The target was YvoA, a helix-turn-helix transcriptional repressor from Eubacteriales; the sequence used may represent only one domain.

Target sequence: MEWKLDDSRPIWPQLKEQLIIAIVAGRFQMGGSFPTVRELAEDAGVNRNTMQRALSELEHDGFVITNRTAGRTVTTDEGLVARMKEQIAMQNIEKFIREMEAIGYGADDIVKMIQERGVEKK

Starting nanobody (VHH): EVQLVESGGGVVQPGGSLRLSCAASGFTFKLNDMAWYRQAAGIERELIASIRFWGFTDYVDSVKGRFTISRDNSENTMYLQMNSLRAEDTGLYYCARGDYFTGKYDYWGQGTLVTVSS

Predicted structure:
């Protein structure tokens, strides 16, 4: 994975968020094998305990499941994944709007700019 | 402006039931985790029940099986059904708003008083 970690803030919530984004984006197949704590910690360049905390939260919330024979797997709960995808999308939209308003754009300006970008790309 | 308004508190006998409501406004309710906190006299607030924005619930052991948290996103309202009430359940009950990714509750209402007396 390509991690984007900010050392000025606690690391484990960032790991949790980025793993959830990877799951909802389909980078880990639903019902498929999920990497071990060791593999993820090495890949991210973080302490194993920090990654374990992030994974424990994912397991508690139902995004990953521990199986005796298959190790950890990604959830098969399509409703959970769809709801989380919607949440992430809406948070990104709200953040974008706040940032545009902070530099002086109104809602009508933002909508117009988005529409004009869509026309140019087609 | 964010507003959380609790209601449904009152006086009830041990073994009785109450249903608390929290009416929310000023934010996108369906995108937020919500929780109930309880404060007894002389004690710090404690989290007793939480509900994720997708509906997953958690409870502390002392209320598990007796209390049920729920939410109605179409009415921007959270509920706490309290059954088999005990004297130790007496306290001020607060509705709280949280963010799933930060894990923090950043706004509380004014509270509704629940008194369980024999």
């Amino acid at each position: 994975m390509e991690w984007k970690l900010d050392d000025s803030r606690p690391i484990w919530p960032q790991l949790k968020e980025q793993l959830i984004i990877a799951i909802v984006a389909g980078r880990f197949q639903m019902g498929g094998s999920f990497p071990t704590v060791r593999e993820l910690a090495e890949d991210a360049g973080v302490n194993r305990n920090t990654m374990q905390r992030a994974l424990s939260e994912l397991e508690h919330d139902g995004f990953v499941i521990t199986n005796r024979t298959a190790g950890r797997t990604v959830t098969t709960d399509e409703g959970l994944v769809a709801r989380m995808k919607e949440q992430i999308a809406m948070q990104n939209i709200e953040k974008f709007i706040r940032e545009m308003e902070a530099i002086g754009y109104g809602a009508d300006d933002i909508v117009k700019m988005i529409q004009e970008r869509g026309v140019e790309k087609k | 402006e964010v507003q959380l308004v609790e209601s449904g508190g009152g006086v009830v006998q041990p073994g009785g039931s109450l249903r608390l409501s929290c009416a929310a406004s000023g934010f996108t309710f369906k995108l937020n985790d919500m929780a109930w906190y309880r404060q007894a006299a002389g004690i710090e607030r404690e989290l007793i029940a939480s509900i994720r924005f997708w509906g997953f619930t958690d409870y502390v052991d002392s209320v598990k099986g007796r209390f049920t948290i729920s939410r109605d996103n179409s009415e921007n309202t959270m509920y706490l059904q309290m059954n088999s009430l005990r004297a130790e359940d007496t306290g001020l009950y607060y509705c709280a708003r949280g963010d799933y990714f930060t894990g923090k509750y950043d706004y509380w209402g004014q509270g509704t008083l629940v008194t369980v007396s024999s």

The site was mostly helical, comprising target Lys16, Glu17 and Ile20, a patch around His60 and Asp61, and a stretch from Leu80 to Gln91. Residues were numbered sequentially along each chain, not by an antibody scheme. All structures were modeled, and every verdict on binding was a prediction drawn from them, not a measurement. Each step put one mutation into the incumbent, the best design so far.

Step 1, F53S in CDR2, was predicted to diminish binding. Binder Phe53 had rested against target Arg83, Met84 and Gln87, with a backbone hydrogen bond to Arg83. The serine variant could not be placed reliably, perhaps because so small a side chain could not cover that surface. The starting design stayed.

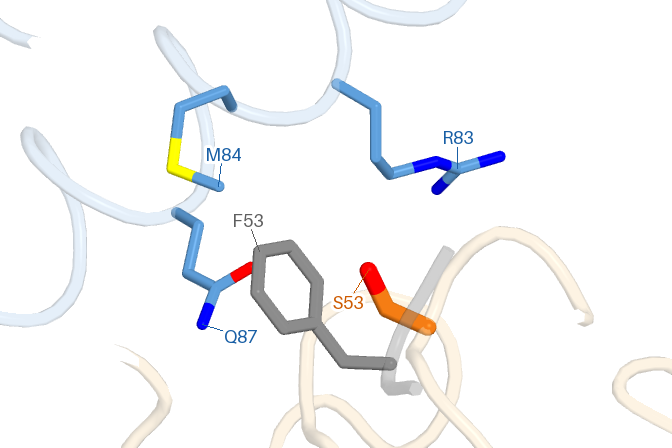
F53S, with the old side chain in gray, the new one in orange, and target Arg83, Met84 and Gln87 in blue. Each close-up shows one of several predicted models, with close polar atoms joined by dashes; the text counts only contacts that most of the models share.

In step 2, F101R in CDR3 diminished predicted binding and was dropped. The binder's phenylalanine had lain against target Glu17, Met84, Ile88 and Gln91. Arginine could in principle pair with the glutamate, but no dependable pose emerged, suggesting that the nonpolar methionine and isoleucine mattered more.

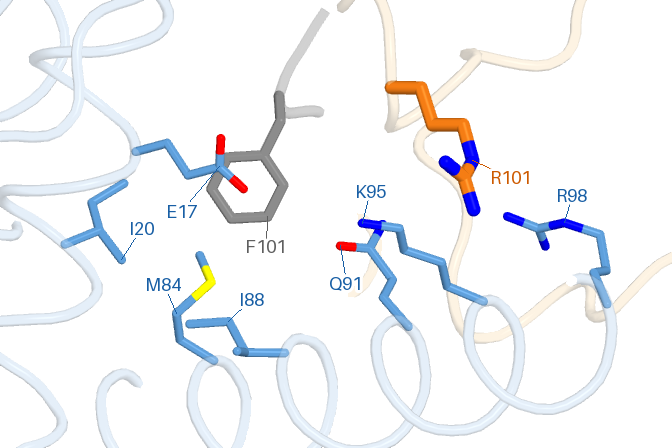
F101R laid onto the earlier design's pose, near target Glu17, Met84, Ile88 and Gln91.

W54P, in CDR2, was step 3 and was also expected to diminish binding. Binder Trp54 had contacted target Asp61 and Leu80, whereas the variant's placement was uncertain. Proline removes a broad ring and restricts the backbone, and either could have been responsible. Tryptophan was retained.

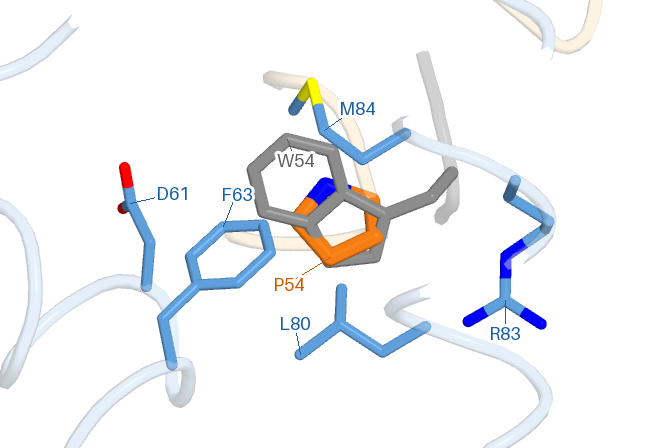
W54P beside target Asp61, Phe63 and Leu80.

Step 4 tried F53T, which was predicted to diminish binding and was discarded. The model found no convincing arrangement for this complex. Threonine's short, branched side chain was probably a poor substitute for a flat ring across target Arg83, Met84 and Gln87.

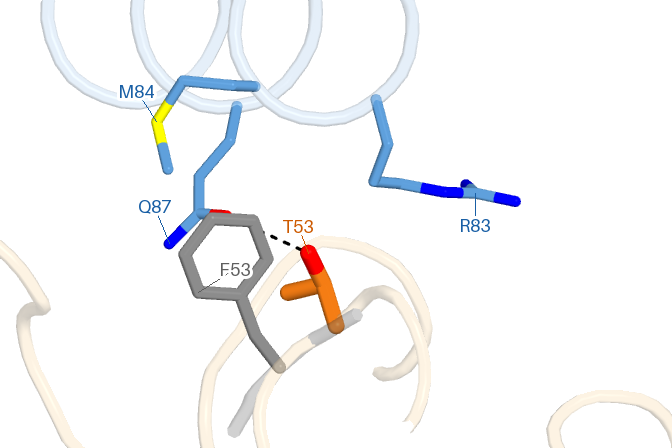
F53T with target Arg83, Met84 and Gln87.

With F53Y in step 5, predicted binding was again diminished, and the incumbent stood. Tyrosine kept the ring that had met target Arg83, Met84 and Gln87, yet the binding mode became uncertain. Its hydroxyl may have lacked room or a polar partner.

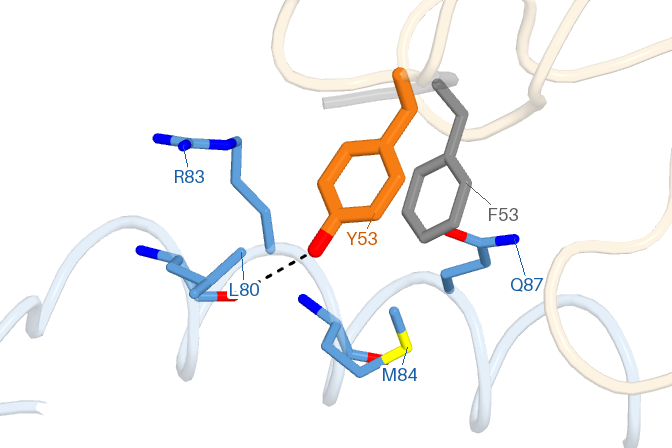
F53Y near target Leu80, Arg83, Met84 and Gln87.

Step 6, F53Q, diminished modeled binding and was not kept. Glutamine reaches farther than serine or threonine, but it too gave no trustworthy pose. The surface formed by target Arg83, Met84 and Gln87 seemed to prefer a rigid, nonpolar partner to a flexible amide.

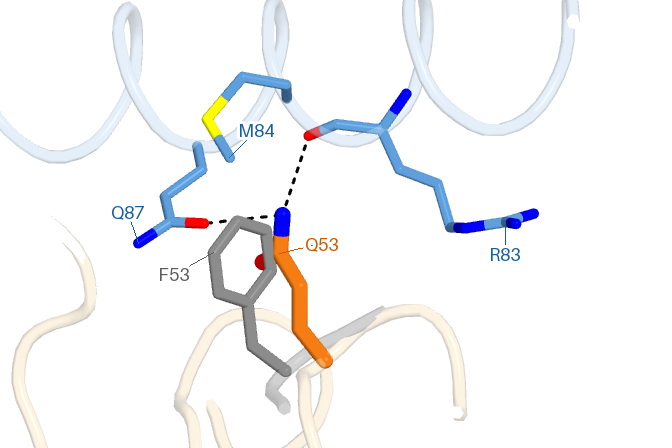
F53Q facing target Arg83, Met84 and Gln87.

Step 7, L31Y in CDR1, was predicted to boost binding greatly. Binder Leu31 had touched target Gln87 and Met90, with a backbone hydrogen bond to Gln87. Tyrosine kept these contacts, extended to target Arg83 and Glu86, and hydrogen-bonded to Glu86. A larger ring with a polar tip apparently suited this partly charged surface, although binder Phe53 lost its backbone bond to target Arg83. The variant became the incumbent.

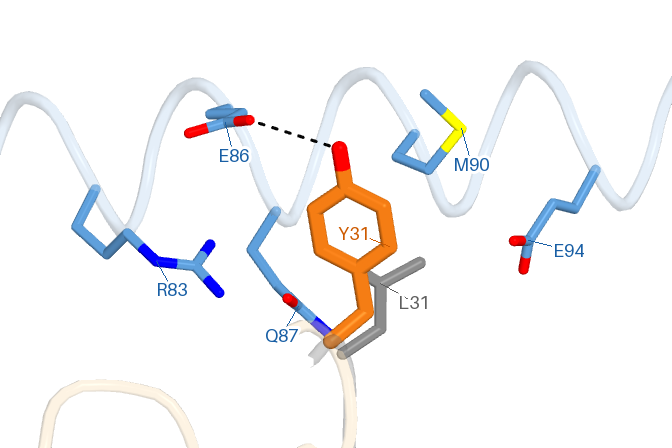
L31Y alongside target Arg83, Glu86, Gln87 and Met90.

In step 8, Y31V sharply diminished predicted binding. Valine still met target Gln87 and Met90, but lost the packing against Arg83 and Glu86 and the hydrogen bonds to Glu86 and Gln87, plausibly for lack of reach. Target Arg83 also gained contact with binder Trp54 while losing a backbone hydrogen bond with binder Lys30. Tyrosine stayed.

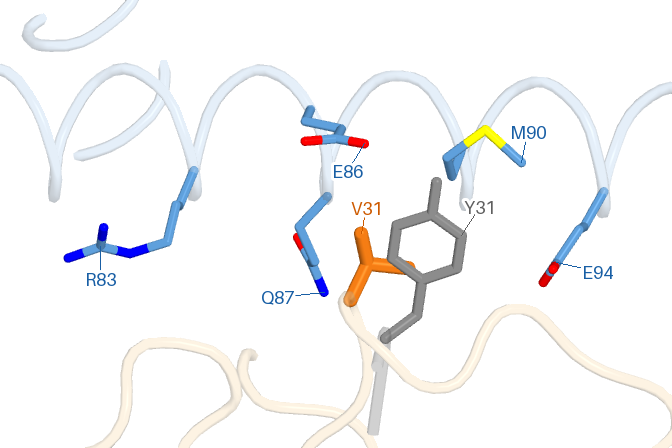
Y31V alongside target Arg83, Glu86, Gln87 and Met90.

Step 9 introduced W54R, which was expected to diminish binding severely and was set aside. In the incumbent, binder Trp54 lay against target Asp61, Leu80 and Met84. The arginine variant had no well-defined pose; its charge probably fitted poorly beside the leucine and methionine, despite the nearby acid.

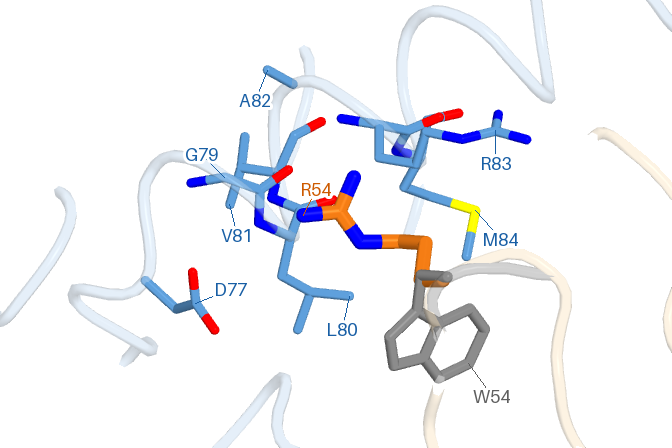
W54R laid onto the earlier design's pose, near target Leu80, Arg83 and Met84.

F56N, in CDR2, left predicted binding about the same in step 10. Binder Phe56 had leaned on target His60, while asparagine made no lasting contact. The ring therefore seemed to contribute little. The incumbent kept its phenylalanine.

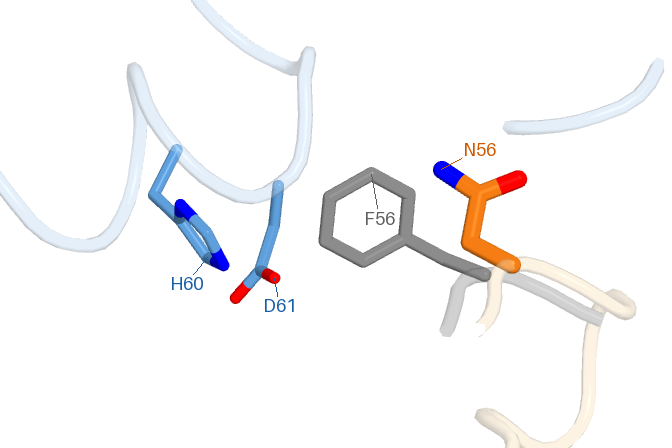
F56N near target His60 and Asp61.

At step 11, W54L was predicted to diminish binding greatly and was rejected. Leucine kept contact with target Asp61 and Leu80 but exchanged Met84 for Phe63. Elsewhere, binder Thr28 gained a hydrogen bond to target Glu94, and binder Phe56 reached target Asp61. However, binder Lys30 and Phe53 lost contacts with target Arg83, binder Asp58 lost its bond to target His60, and binder Arg52 approached the like charge of target Lys16. The spread of changes suggested that tryptophan's bulk helped seat the whole interface.

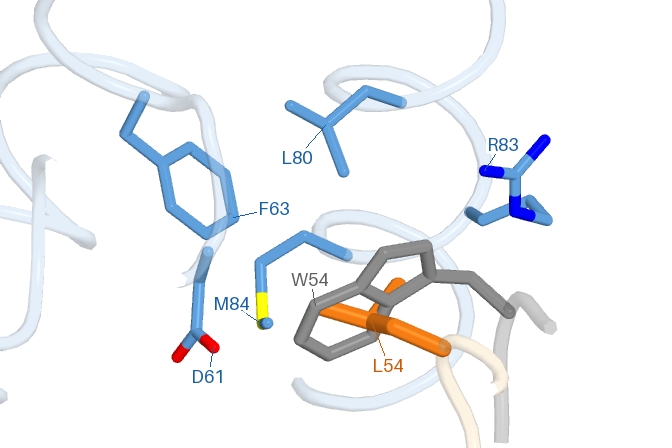
W54L among target Asp61, Phe63, Leu80 and Met84.

Step 12, D58S in CDR2, diminished computed binding. Binder Asp58 had packed against target His60 and hydrogen-bonded to it, whereas serine only grazed it, probably being too short. The backbone bond between binder Lys30 and target Arg83 also disappeared. Aspartate was kept.

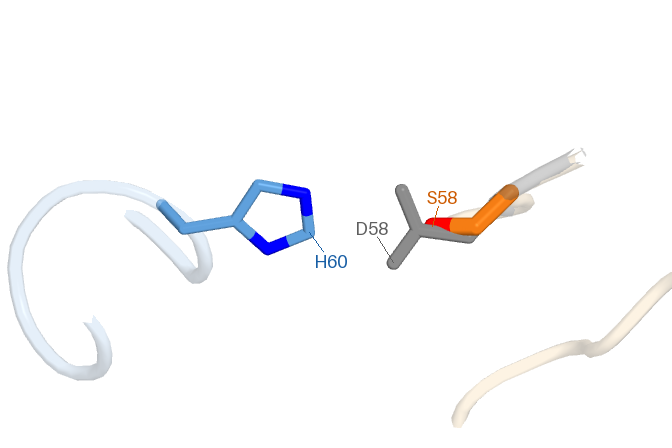
D58S next to target His60.

Step 13 applied F53Y to the incumbent carrying L31Y, and predicted binding was greatly diminished. Phenylalanine had still covered target Arg83, Met84 and Gln87, and the tyrosine variant once more could not be positioned with confidence. The altered CDR1 apparently did not compensate for the hydroxyl, and the mutation was dropped.

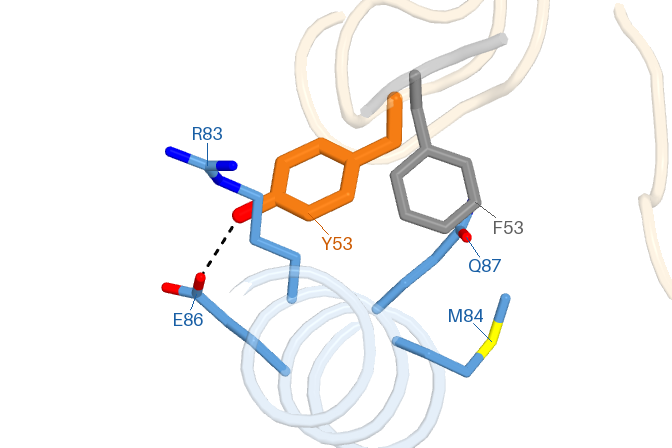
F53Y with target Arg83, Met84, Glu86 and Gln87.

K30Y in CDR1, step 14, was predicted to boost binding. Binder Lys30 had formed a salt bridge with target Glu86 in the starting design, but by now made only a backbone hydrogen bond to target Arg83. Tyrosine preserved that bond and added packing and hydrogen bonds with both residues, which likely explained the gain. It was carried forward with L31Y.

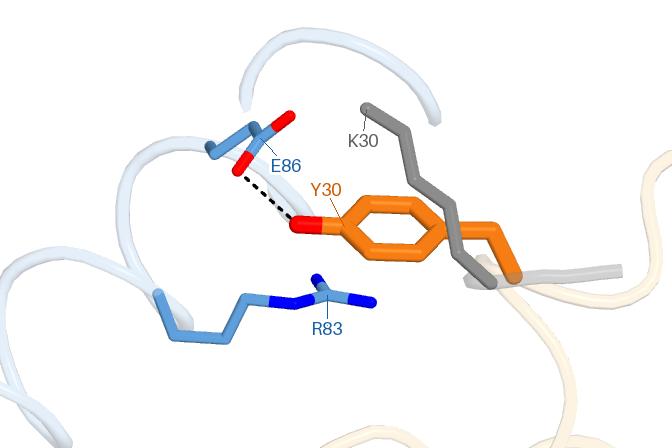
K30Y beside target Arg83 and Glu86.

In step 15, F56R boosted predicted binding and joined the incumbent. Where phenylalanine had simply touched target His60, arginine hydrogen-bonded to its side chain and backbone, packed against it and target Asp61, and formed a salt bridge with Asp61. A long, positively charged donor seemed well matched to this polar, acidic patch.

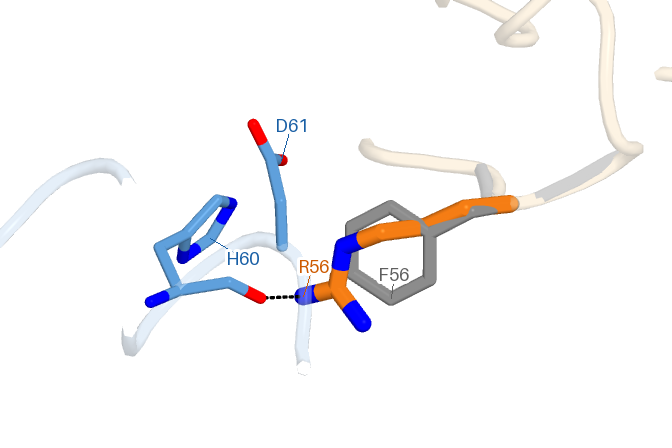
F56R near target His60 and Asp61.

Step 16, R56Y, was expected to diminish binding. Tyrosine retained the packing against target His60 and the bond to its backbone, but lost the side-chain bond and all contact with target Asp61. That pointed to those interactions, including the salt bridge, as arginine's advantage. Arginine remained.

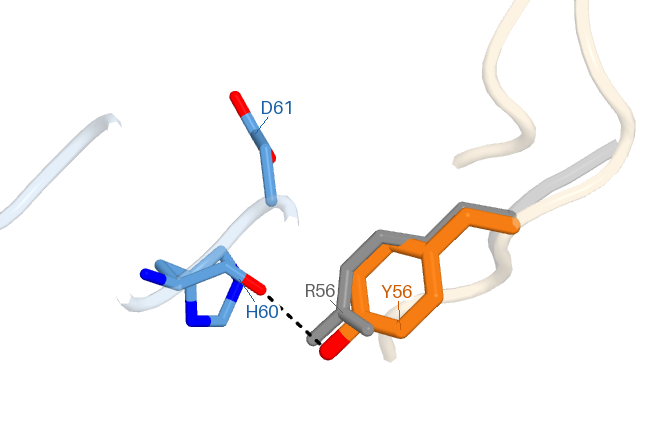
R56Y near target His60 and Asp61.

With D99M in CDR3, step 17, modeled binding was strongly diminished. Binder Asp99 had hydrogen-bonded to target Gln91 at the start but no longer held a stable target contact. Methionine packed against Gln91, and binder Phe101 gained target Ile20. Meanwhile binder Tyr30 lost its packing with target Glu86, binder Tyr31 its backbone bond to target Gln87, and binder Arg56 a hydrogen bond to target His60. The local contacts did not explain the result; aspartate, which was kept, may have supported the loop's shape.

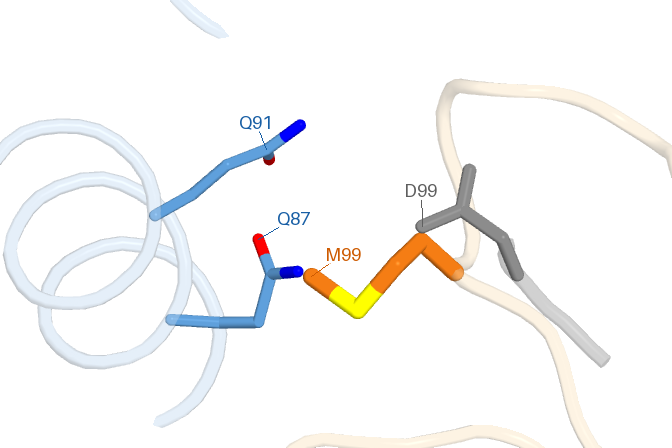
D99M with target Gln87 and Gln91.

Step 18, F53E, was predicted to diminish binding markedly and was discarded. No credible pose replaced the ring's fit against target Arg83, Met84 and Gln87. Any attraction to the arginine was presumably outweighed by lost packing and the cost of burying a charge.

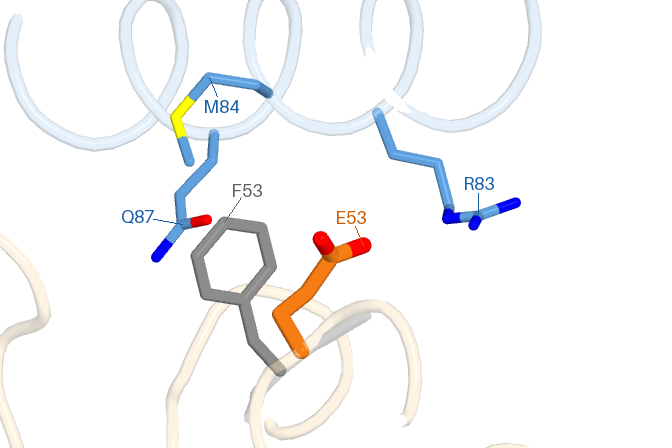
F53E facing target Arg83, Met84 and Gln87.

The best design overall carried K30Y, L31Y and F56R. Its interface was modeled with confidence, and it was predicted to bind far better than the start.

Final sequence: EVQLVESGGGVVQPGGSLRLSCAASGFTFYYNDMAWYRQAAGIERELIASIRFWGRTDYVDSVKGRFTISRDNSENTMYLQMNSLRAEDTGLYYCARGDYFTGKYDYWGQGTLVTVSS

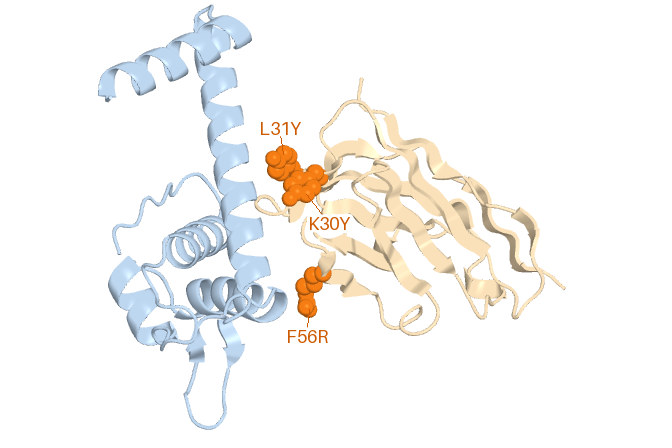
The final complex, with the target in pale blue, the binder in pale orange, and the side chains changed by K30Y, L31Y and F56R as orange spheres.

The predictions favored an aromatic core around target Met84, formed by binder Phe53, Trp54 and Phe101. Binder Tyr100 also packed there and, like binder Arg52, engaged target Asp61, though neither was varied. In CDR1, they favored tyrosines at positions 30 and 31: in the final model, binder Tyr30 held target Arg83 and Glu86, while binder Tyr31 covered target Gln87 and Met90. Opposite target His60 and Asp61, they preferred arginine at binder position 56, with aspartate at 58 bonding to the histidine.

On the binder, the predictions argued against small, polar or charged replacements for Phe53, even tyrosine, and against proline, leucine or arginine at 54 and arginine at 101. They also disfavored shorter side chains at 31 and 58, and methionine in place of Asp99, a residue that appeared to matter even without a steady hold on the target.